# Substitutions in an antibody Fv against ribosomal protein eL20

The target was archaeal large ribosomal subunit protein eL20: MVKTFRITGWFKHNDREQKFTKEMRAHSKDNVIESVYSDIGSRHGVKRNLIQIGKIEEIKPEEAEDPRIRALAGVE

The starting Fv, numbered sequentially along each chain: VH: QVQLVQSGAEVKKPGASVKVSCKAFGYTDDYSYIHWVRQAPGQGLEWVGWISMYNGNTNYAQKFQGRVTMTRDTSISTAYMELSRLRSDDTAVYYCARTWGGRRALRIWGQGTMVTVSS VL: DIQMTQSPSSVSASVGDRVTIACRASESEGERYNWYQQRPGKAPQLLIYAASNLASGVPSRFSGSGSGTDFTLTINSLQPEDFATYYCQQMRISGTTFGGGTKLEIK

Folding the sequences together gives this model.
């Protein structure tokens, strides 16, 4: 079953810590975490030990702040 | 209530290794980070490192790089810290601690494990 | 690594006094600064997180403030249970640093 997740955390880039919040559709929290590691790693060249997960929560699709997430879940 | 319980006190000779455990009780998830902090008698707090309970990624203080290894066993909600090539100035209480609720602060602390290194 | 300079190293005070403890970081990253209380023989306990927020169960006589690299912990109207050692901390992904501690003793 595909679920909707909101994940927050931090990564170190250019000697500064930057906060991130992402929403995505995935089958599990593990898939979400790996997607975040891959995205931040590819976009910013950040080693995985410089990425820290803060909070992962399953949310209802209608609660997503990203309208594309709401549309993908068929909520309109 | 989340609680961290550590293994018992250890007495070691110089050159030996010690492995301290930190078991979580109550509701926790596998996506947390466990920090290790030590305190020599009469001294302040010294950060040793952290381990991700999700994937085992670690970050160690430079002072301990090459002598400390942190591992975990998620099936029993337990983190471990192993310190090798012990010397007398490694004598300290070793604490494990974790963050909570996405906050960057150590709210939950273990009771501490005394490690004594003496001839 | 970040250096955390905490002062004073000790304070002698009486019940009812107001005490202020200072902490200075060598760098500011906009990250949170925390304060911990440690009673003799006990593990540290979180007191203040993110510079100014009281942790659950902490009395309102404790307050934290500051910005940039300079942070303070204030205890208004000291109580007998407040005689302990206090540590500031900066928590970062790549490293976490504690201040040297401030021992608060009864006069």
């Amino acid at each position: 079953m595909v679920k909707t997740f909101r994940i927050t955390g931090w990564f170190k880039h250019n000697d500064r810590e930057q906060k991130f919040t992402k929403e995505m559709r995935a089958h599990s929290k593990d898939n979400v975490i790996e997607s975040v590691y891959s995205d931040i790693g590819s976009r910013h060249g950040v080693k995985r030990n410089l990425i820290q997960i803060g909070k992962i929560e399953e949310i209802k699709p209608e609660e997503a702040e990203d309208p594309r997430i709401r549309a993908l879940a068929g909520v309109e | 209530q989340v609680q961290l319980v550590q293994s018992g006190a250890e007495v070691k000779k110089p050159g030996a290794s010690v492995k301290v455990s930190c078991k979580a009780f109550g509701y926790t998830d596998d996506y947390s980070y466990i920090h290790w902090v030590r305190q020599a008698p009469g001294q302040g707090l010294e950060w040793v490192g952290w381990i991700s309970m999700y994937n085992g990624n670690t970050n160690y203080a430079q002072k301990f790089q090459g002598r400390v290894t942190m591992t975990r066993d998620t099936s029993i909600s337990t983190a471990y810290m192993e310190l090798s090539r012990l010397r007398s100035d490694d004598t300290a209480v070793y604490y494990c601690a974790r963050t909570w609720g996405g906050r960057r602060a150590l709210r939950i602390w273990g009771q501490g494990t005394m490690v004594t290194v003496s001839s | 690594d970040i250096q955390m300079t905490q002062s004073p190293s000790s304070v002698s005070a009486s019940v009812g006094d107001r005490v202020t403890i200072a902490c200075r970081a060598s760098e500011s990253e906009g990250e949170r600064y925390n304060w911990y209380q440690q009673r003799p023989g006990k593990a540290p306990q979180l007191l203040i997180y993110a510079a100014s927020n009281l942790a659950s169960g902490v009395p309102s006589r404790f307050s934290g403030s500051g910005s940039g690299t300079d942070f303070t912990l204030t205890i208004n109207s000291l109580q007998p249970e407040d005689f302990a050692t206090y540590y500031c901390q900066q928590m970062r992904i790549s490293g976490t640093t504690f201040g040297g501690g401030t021992k608060l003793e009864i006069k």

Every structure and binding outcome described here was computed rather than measured.

## Heavy Y33->N / heavy G102->D

The design carrying heavy Y33->N / heavy G102->D ranked worse than the starting sequence. Heavy Y33 had rested against target Q52 and hydrogen-bonded to the target I53 backbone, while heavy G102 in CDR-H3 had grazed target W10, G54 and K55. The new complex could not be modelled reliably, and neither substitution could be blamed alone.

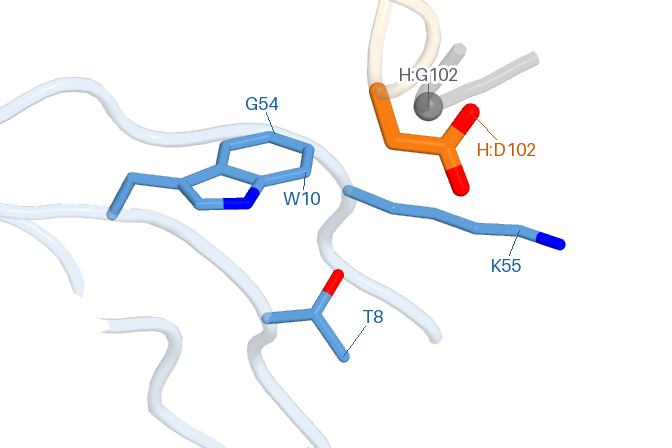
Heavy G102->D, with the old residue gray, the new one orange, and target T8, W10, G54 and K55 blue. Only one of the repeated predictions is pictured each time, with dashes for its possible hydrogen bonds; the text goes by what most predictions agree on, which may be fewer bonds.

## Heavy Y31->Q / heavy W50->L

Heavy Y31->Q / heavy W50->L also ranked worse. Heavy Y31 in CDR-H1 had covered target K29, I33 and I56 and hydrogen-bonded to target D30; heavy W50 had only brushed target N49 and Q52. Losing aromatic surface may have hurt, but there was no dependable pose to check.

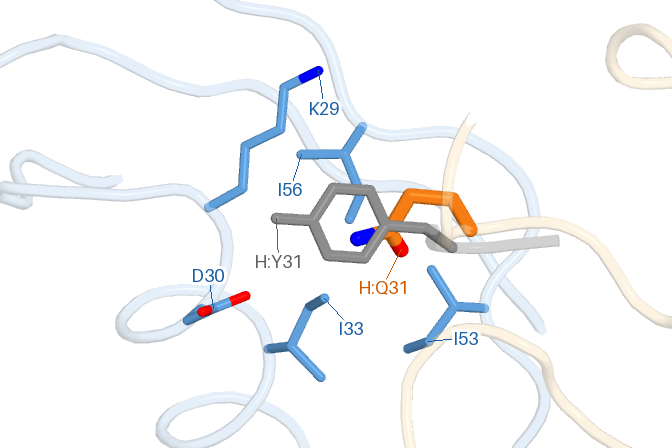
Heavy Y31->Q, overlaid on the earlier pose, near target K29, D30, I33 and I56.

## Heavy N55->M

With heavy N55->M, the ranking hardly moved, and the parent sequence stayed. This CDR-H2 position traded a hydrogen bond to target Y37 for packing against it. Neighboring heavy Y54 lost its own packing there and switched its hydrogen bond from target E34 to target D30, so gains and losses plausibly cancelled.

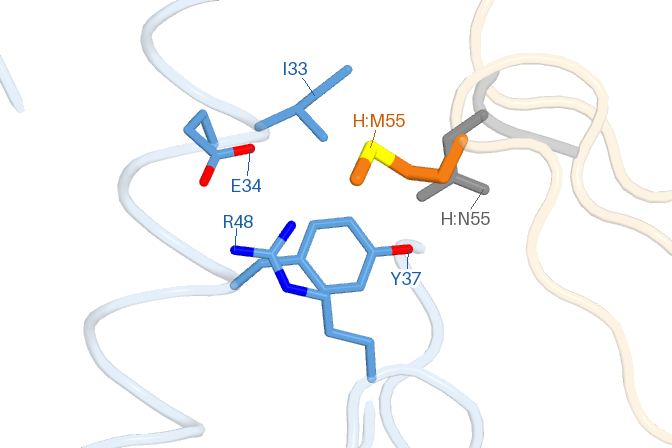
Heavy N55->M beside target I33, E34, Y37 and R48.

## Heavy G102->K / light S94->D

This design ranked worse than the parent sequence. It put a long cation where heavy G102 had skimmed target W10, G54 and K55, and replaced light S94, which had hydrogen-bonded to target K12. Repulsion from target K55 was one possible cause, although the new placement was uncertain.

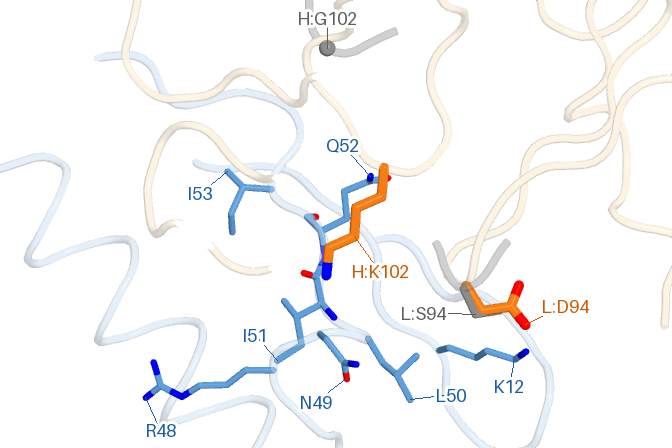
Heavy G102->K / light S94->D, overlaid on the earlier pose, with target K12 and R48 through I53.

## Heavy Y33->A

Heavy Y33->A ranked about the same and was not kept. Alanine gave up the contacts with target Q52 and the target I53 backbone. Meanwhile heavy Y31 settled against target I53, and light E29 no longer sat close to the like-charged target E17, which may have compensated.

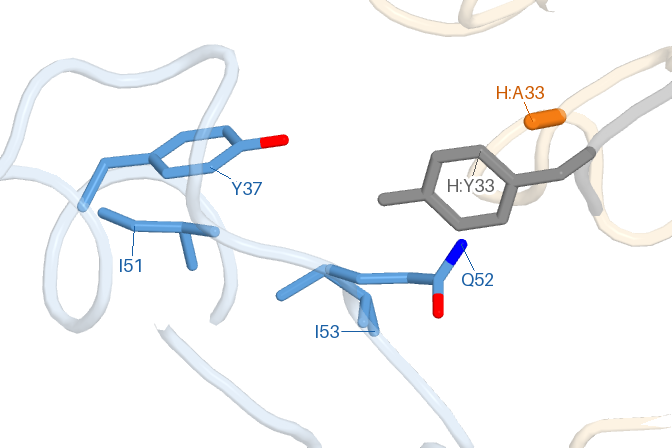
Heavy Y33->A facing target Y37, I51, Q52 and I53.

## Heavy N57->D / light E29->D

The ranking was essentially unchanged by heavy N57->D / light E29->D, so the parent sequence stood. Heavy D57, like the asparagine, made only marginal contact with target R48 and N49. Shortening light E29 in CDR-L1 still left a negative charge near target E17.

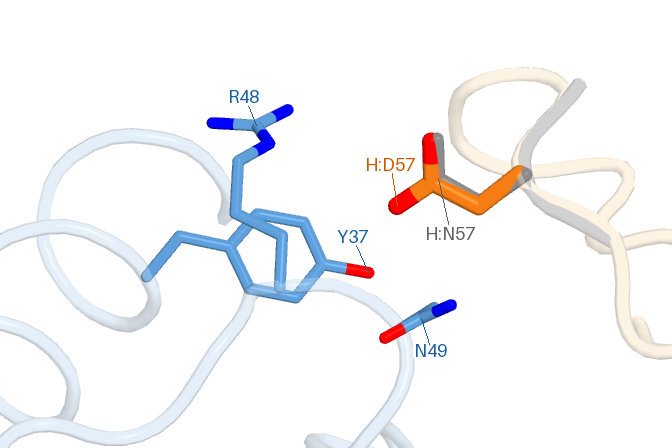
Heavy N57->D near target Y37, R48 and N49.

## Heavy N57->D / light R92->Y

Heavy N57->D / light R92->Y ranked better and became the parent sequence. This time heavy D57 in CDR-H2 formed a salt bridge with target R48, while light Y92 only grazed target E17, as the arginine had. Light I93 gained packing against target K12, but hydrogen bonds from heavy N55 to target Y37 and from light S94 to target K12 disappeared.

The salt bridge may have helped, but the same aspartate had brought no gain in the preceding design, so the credit belonged to the pair.

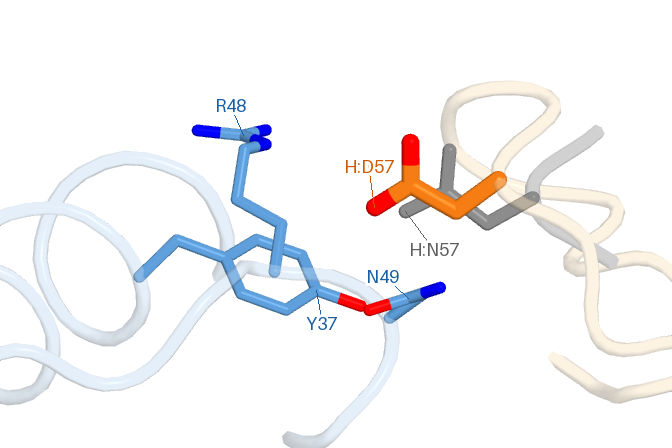
Heavy N57->D with target Y37, R48 and N49.

## Heavy Y31->W / heavy R104->K

Against the new parent sequence, this pair ranked worse and gave no trustworthy pose. Heavy Y31 had lacked a steady contact in that parent, whereas heavy R104 in CDR-H3 had lain against target W10 and formed a salt bridge with target E17. Lysine retained the charge but lacked the flat guanidinium group that suits an aromatic neighbor. That loss, or the added tryptophan's bulk, could have been responsible.

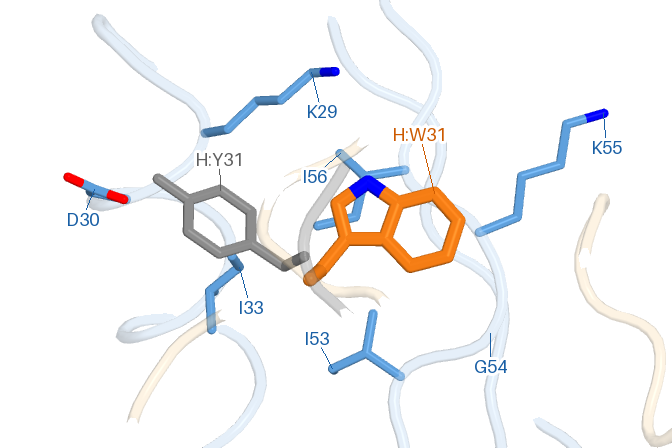
Heavy Y31->W among target K29, D30, I33 and I53 through I56.

## Heavy Y31->R / heavy D57->W

Heavy Y31->R / heavy D57->W ranked far worse. Heavy Y31 had no persistent contact to lose, but replacing heavy D57 exchanged the acid paired with target R48 for a large ring. Without a reliable model, the effects of charge and crowding could not be separated.

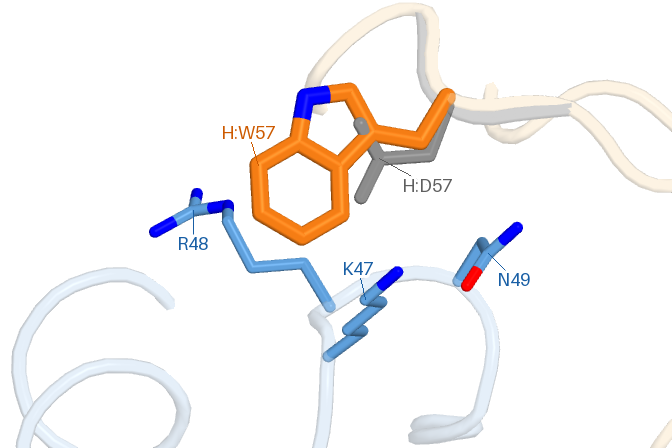
Heavy D57->W, overlaid on the earlier pose, near target K47, R48 and N49.

## Heavy D30->E / heavy R104->Q

This design, too, ranked far worse and could not be placed with confidence. Heavy D30 had formed a salt bridge with target K29, and heavy R104 with target E17. Glutamate preserved the acid at a longer reach, while glutamine removed the cation beside target W10 and E17, so either pairing might have suffered.

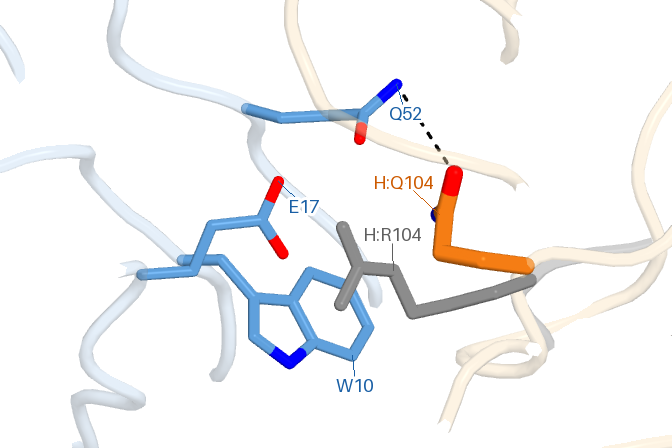
Heavy R104->Q beside target W10, E17 and Q52.

## Heavy G102->D / light S94->T

Heavy G102->D / light S94->T ranked better, and both substitutions were carried forward. Heavy G102 had shared a backbone hydrogen bond with target G54; the aspartate instead fitted against target W10, G54 and K55. Light T94 brushed target L50, where serine had brushed target K12. Hydrogen bonds appeared from heavy N55 to target Y37 and from heavy R104 to target Q52, while heavy D57 lost its salt bridge.

An acid near target K55 made chemical sense, but it had ranked worse alongside heavy Y33->N, so any benefit probably depended on context.

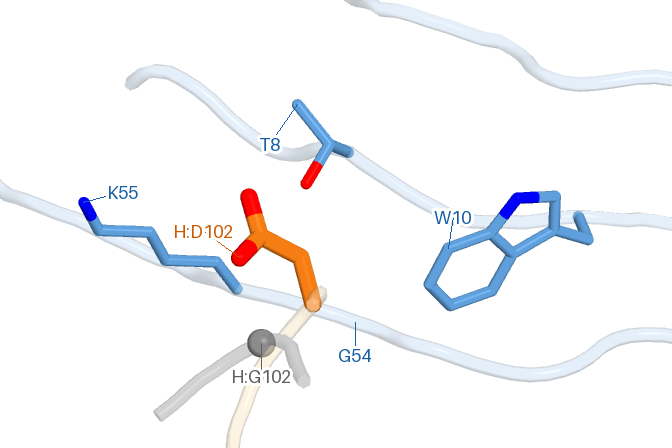
Heavy G102->D with target T8, W10, G54 and K55.

## Heavy Y33->F / heavy G101->A

The design with heavy Y33->F / heavy G101->A ranked far worse, and its pose was unresolved. Phenylalanine lacked the hydroxyl for bonding to the target I53 backbone, although alanine had been tolerated there earlier. Heavy G101 had scarcely met target G54, but an added methyl group could have strained CDR-H3.

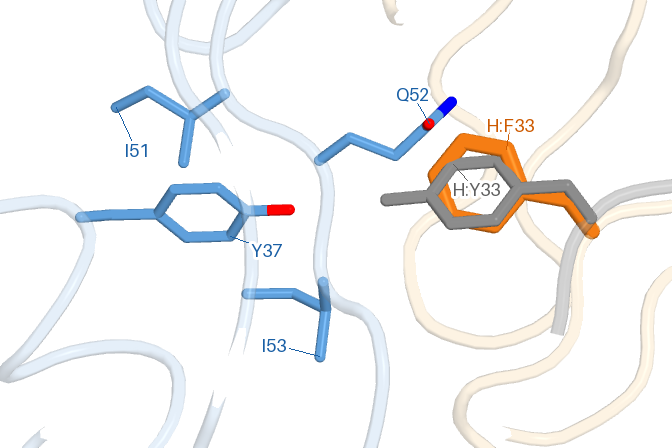
Heavy Y33->F, overlaid on the earlier pose, near target Y37, I51, Q52 and I53.

## Heavy Y33->L

On its own, heavy Y33->L ranked worse. Leucine only skimmed target Q52 and could not hydrogen-bond to the target I53 backbone, and heavy N55 lost its bond to target Y37. Given the earlier alanine result, either this parent sequence relied more on tyrosine or the branched leucine fitted poorly.

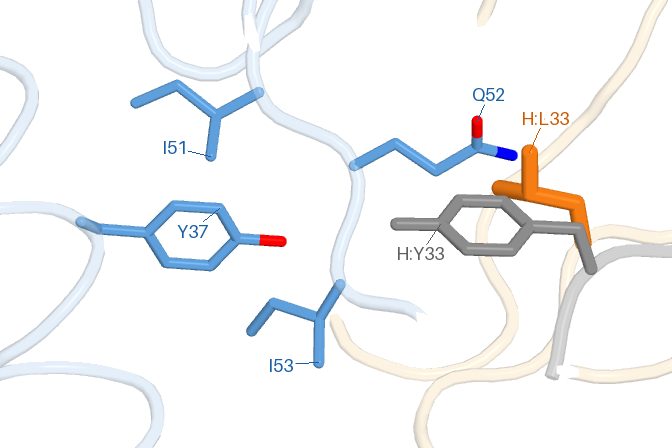
Heavy Y33->L facing target Y37, I51, Q52 and I53.

## Heavy Y33->Q / light I93->S

Together these substitutions ranked far worse, leaving no credible pose. Light I93 in CDR-L3 had nestled among target W10, F11, K12, E17, L50 and Q52, its backbone hydrogen-bonded to target E17. A small polar serine probably could not fill that space, though the simultaneous loss of heavy Y33 prevented a clean attribution.

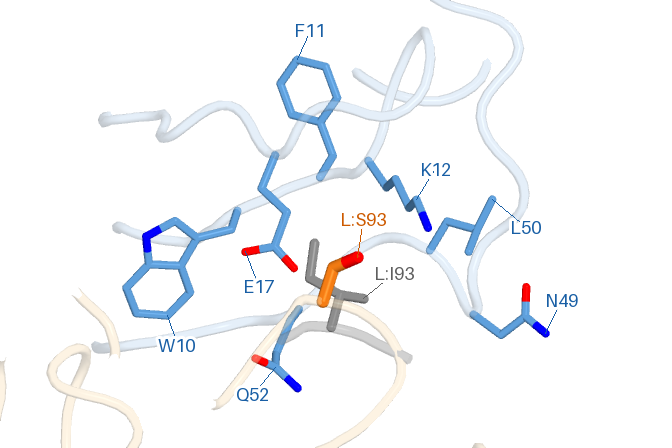
Light I93->S, overlaid on the earlier pose, among target W10, F11, K12, E17, L50 and Q52.

## Light E29->S

Light E29->S ranked about level with the parent sequence and was not retained. The glutamate had formed a salt bridge with target K12 while pressing against the like-charged target E17. Serine made no lasting contact, apparently shedding an attraction and a repulsion together.

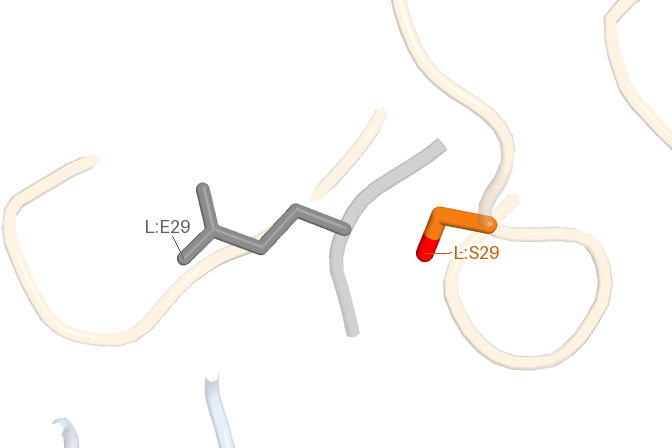
Light E29->S, with the old binder overlaid on the new pose and no target residue close enough to draw.

## Heavy D30->Y

Heavy D30->Y ranked far better and became the parent sequence. By this stage the aspartate had no steady contact. Tyrosine lay across target helix residues K29, D30 and I33, hydrogen-bonding to both the side chain and backbone of target D30.

Adjacent heavy Y31 gained packing against target I53 and K55 and a hydrogen bond to the target I56 backbone. This fuller CDR-H1 engagement seemingly outweighed the lost hydrogen bonds from heavy N55 to target Y37 and from heavy R104 to target Q52.

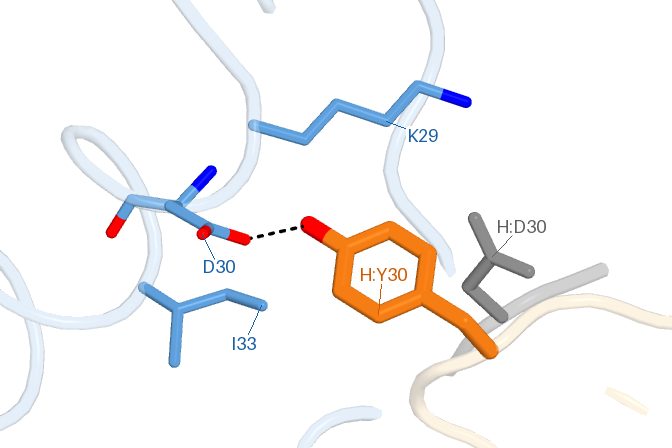
Heavy D30->Y beside target K29, D30 and I33.

## Heavy Y33->G

With heavy Y33->G, the design ranked far worse and had no reliable pose. The side chain that met target Q52 and I53 was gone. Because alanine had been tolerated in the starting sequence, glycine's flexibility or the changed background may have contributed.

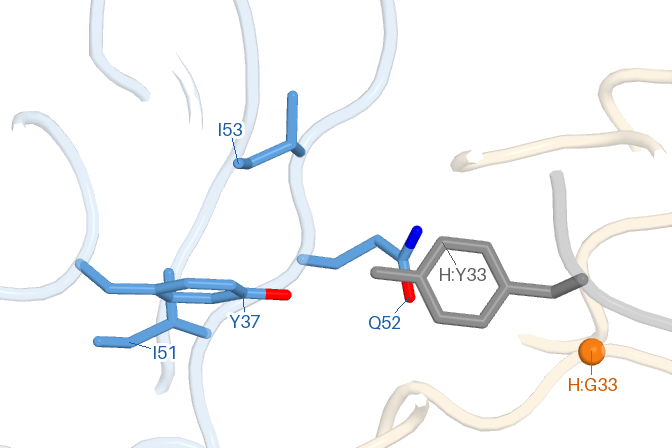
Heavy Y33->G near target Y37, I51, Q52 and I53.

## The final design

The best design combined heavy D30->Y / heavy N57->D / heavy G102->D / light R92->Y / light S94->T. It ranked far better than the start, with moderate confidence in its predicted interface.

Its sequence: VH: QVQLVQSGAEVKKPGASVKVSCKAFGYTDYYSYIHWVRQAPGQGLEWVGWISMYNGDTNYAQKFQGRVTMTRDTSISTAYMELSRLRSDDTAVYYCARTWGDRRALRIWGQGTMVTVSS VL: DIQMTQSPSSVSASVGDRVTIACRASESEGERYNWYQQRPGKAPQLLIYAASNLASGVPSRFSGSGSGTDFTLTINSLQPEDFATYYCQQMYITGTTFGGGTKLEIK

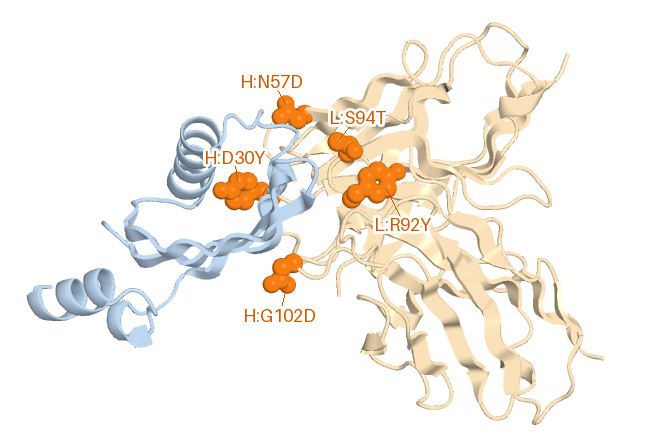
The final complex, with the target pale blue, the binder pale orange and side chains differing from the start as orange spheres.

## What the predictions favored

Around the target helix and neighboring strand, the predictions favored tyrosines, which can both pack and hydrogen-bond. Heavy Y30, on target K29, D30 and I33, gave the only gain traceable to a single substitution. Heavy Y31 bridged target I33 and I56, heavy Y33 met target Q52 and I53, and heavy Y54 covered target I33, E34 and Y37.

Around target W10, the favored arrangement had a branched hydrophobe at light I93, a cation reaching target E17 at heavy R104, and a short acid beside target K55 at heavy D102. That evidence came from contacts and paired substitutions. Light E29 and heavy N55 tolerated the replacements tried.

The predictions argued against leucine or glycine at heavy Y33 in the later backgrounds. More tentatively, they disfavored replacing heavy R104, shrinking light I93 to a polar residue, or introducing positive charge at heavy positions 31 and 102.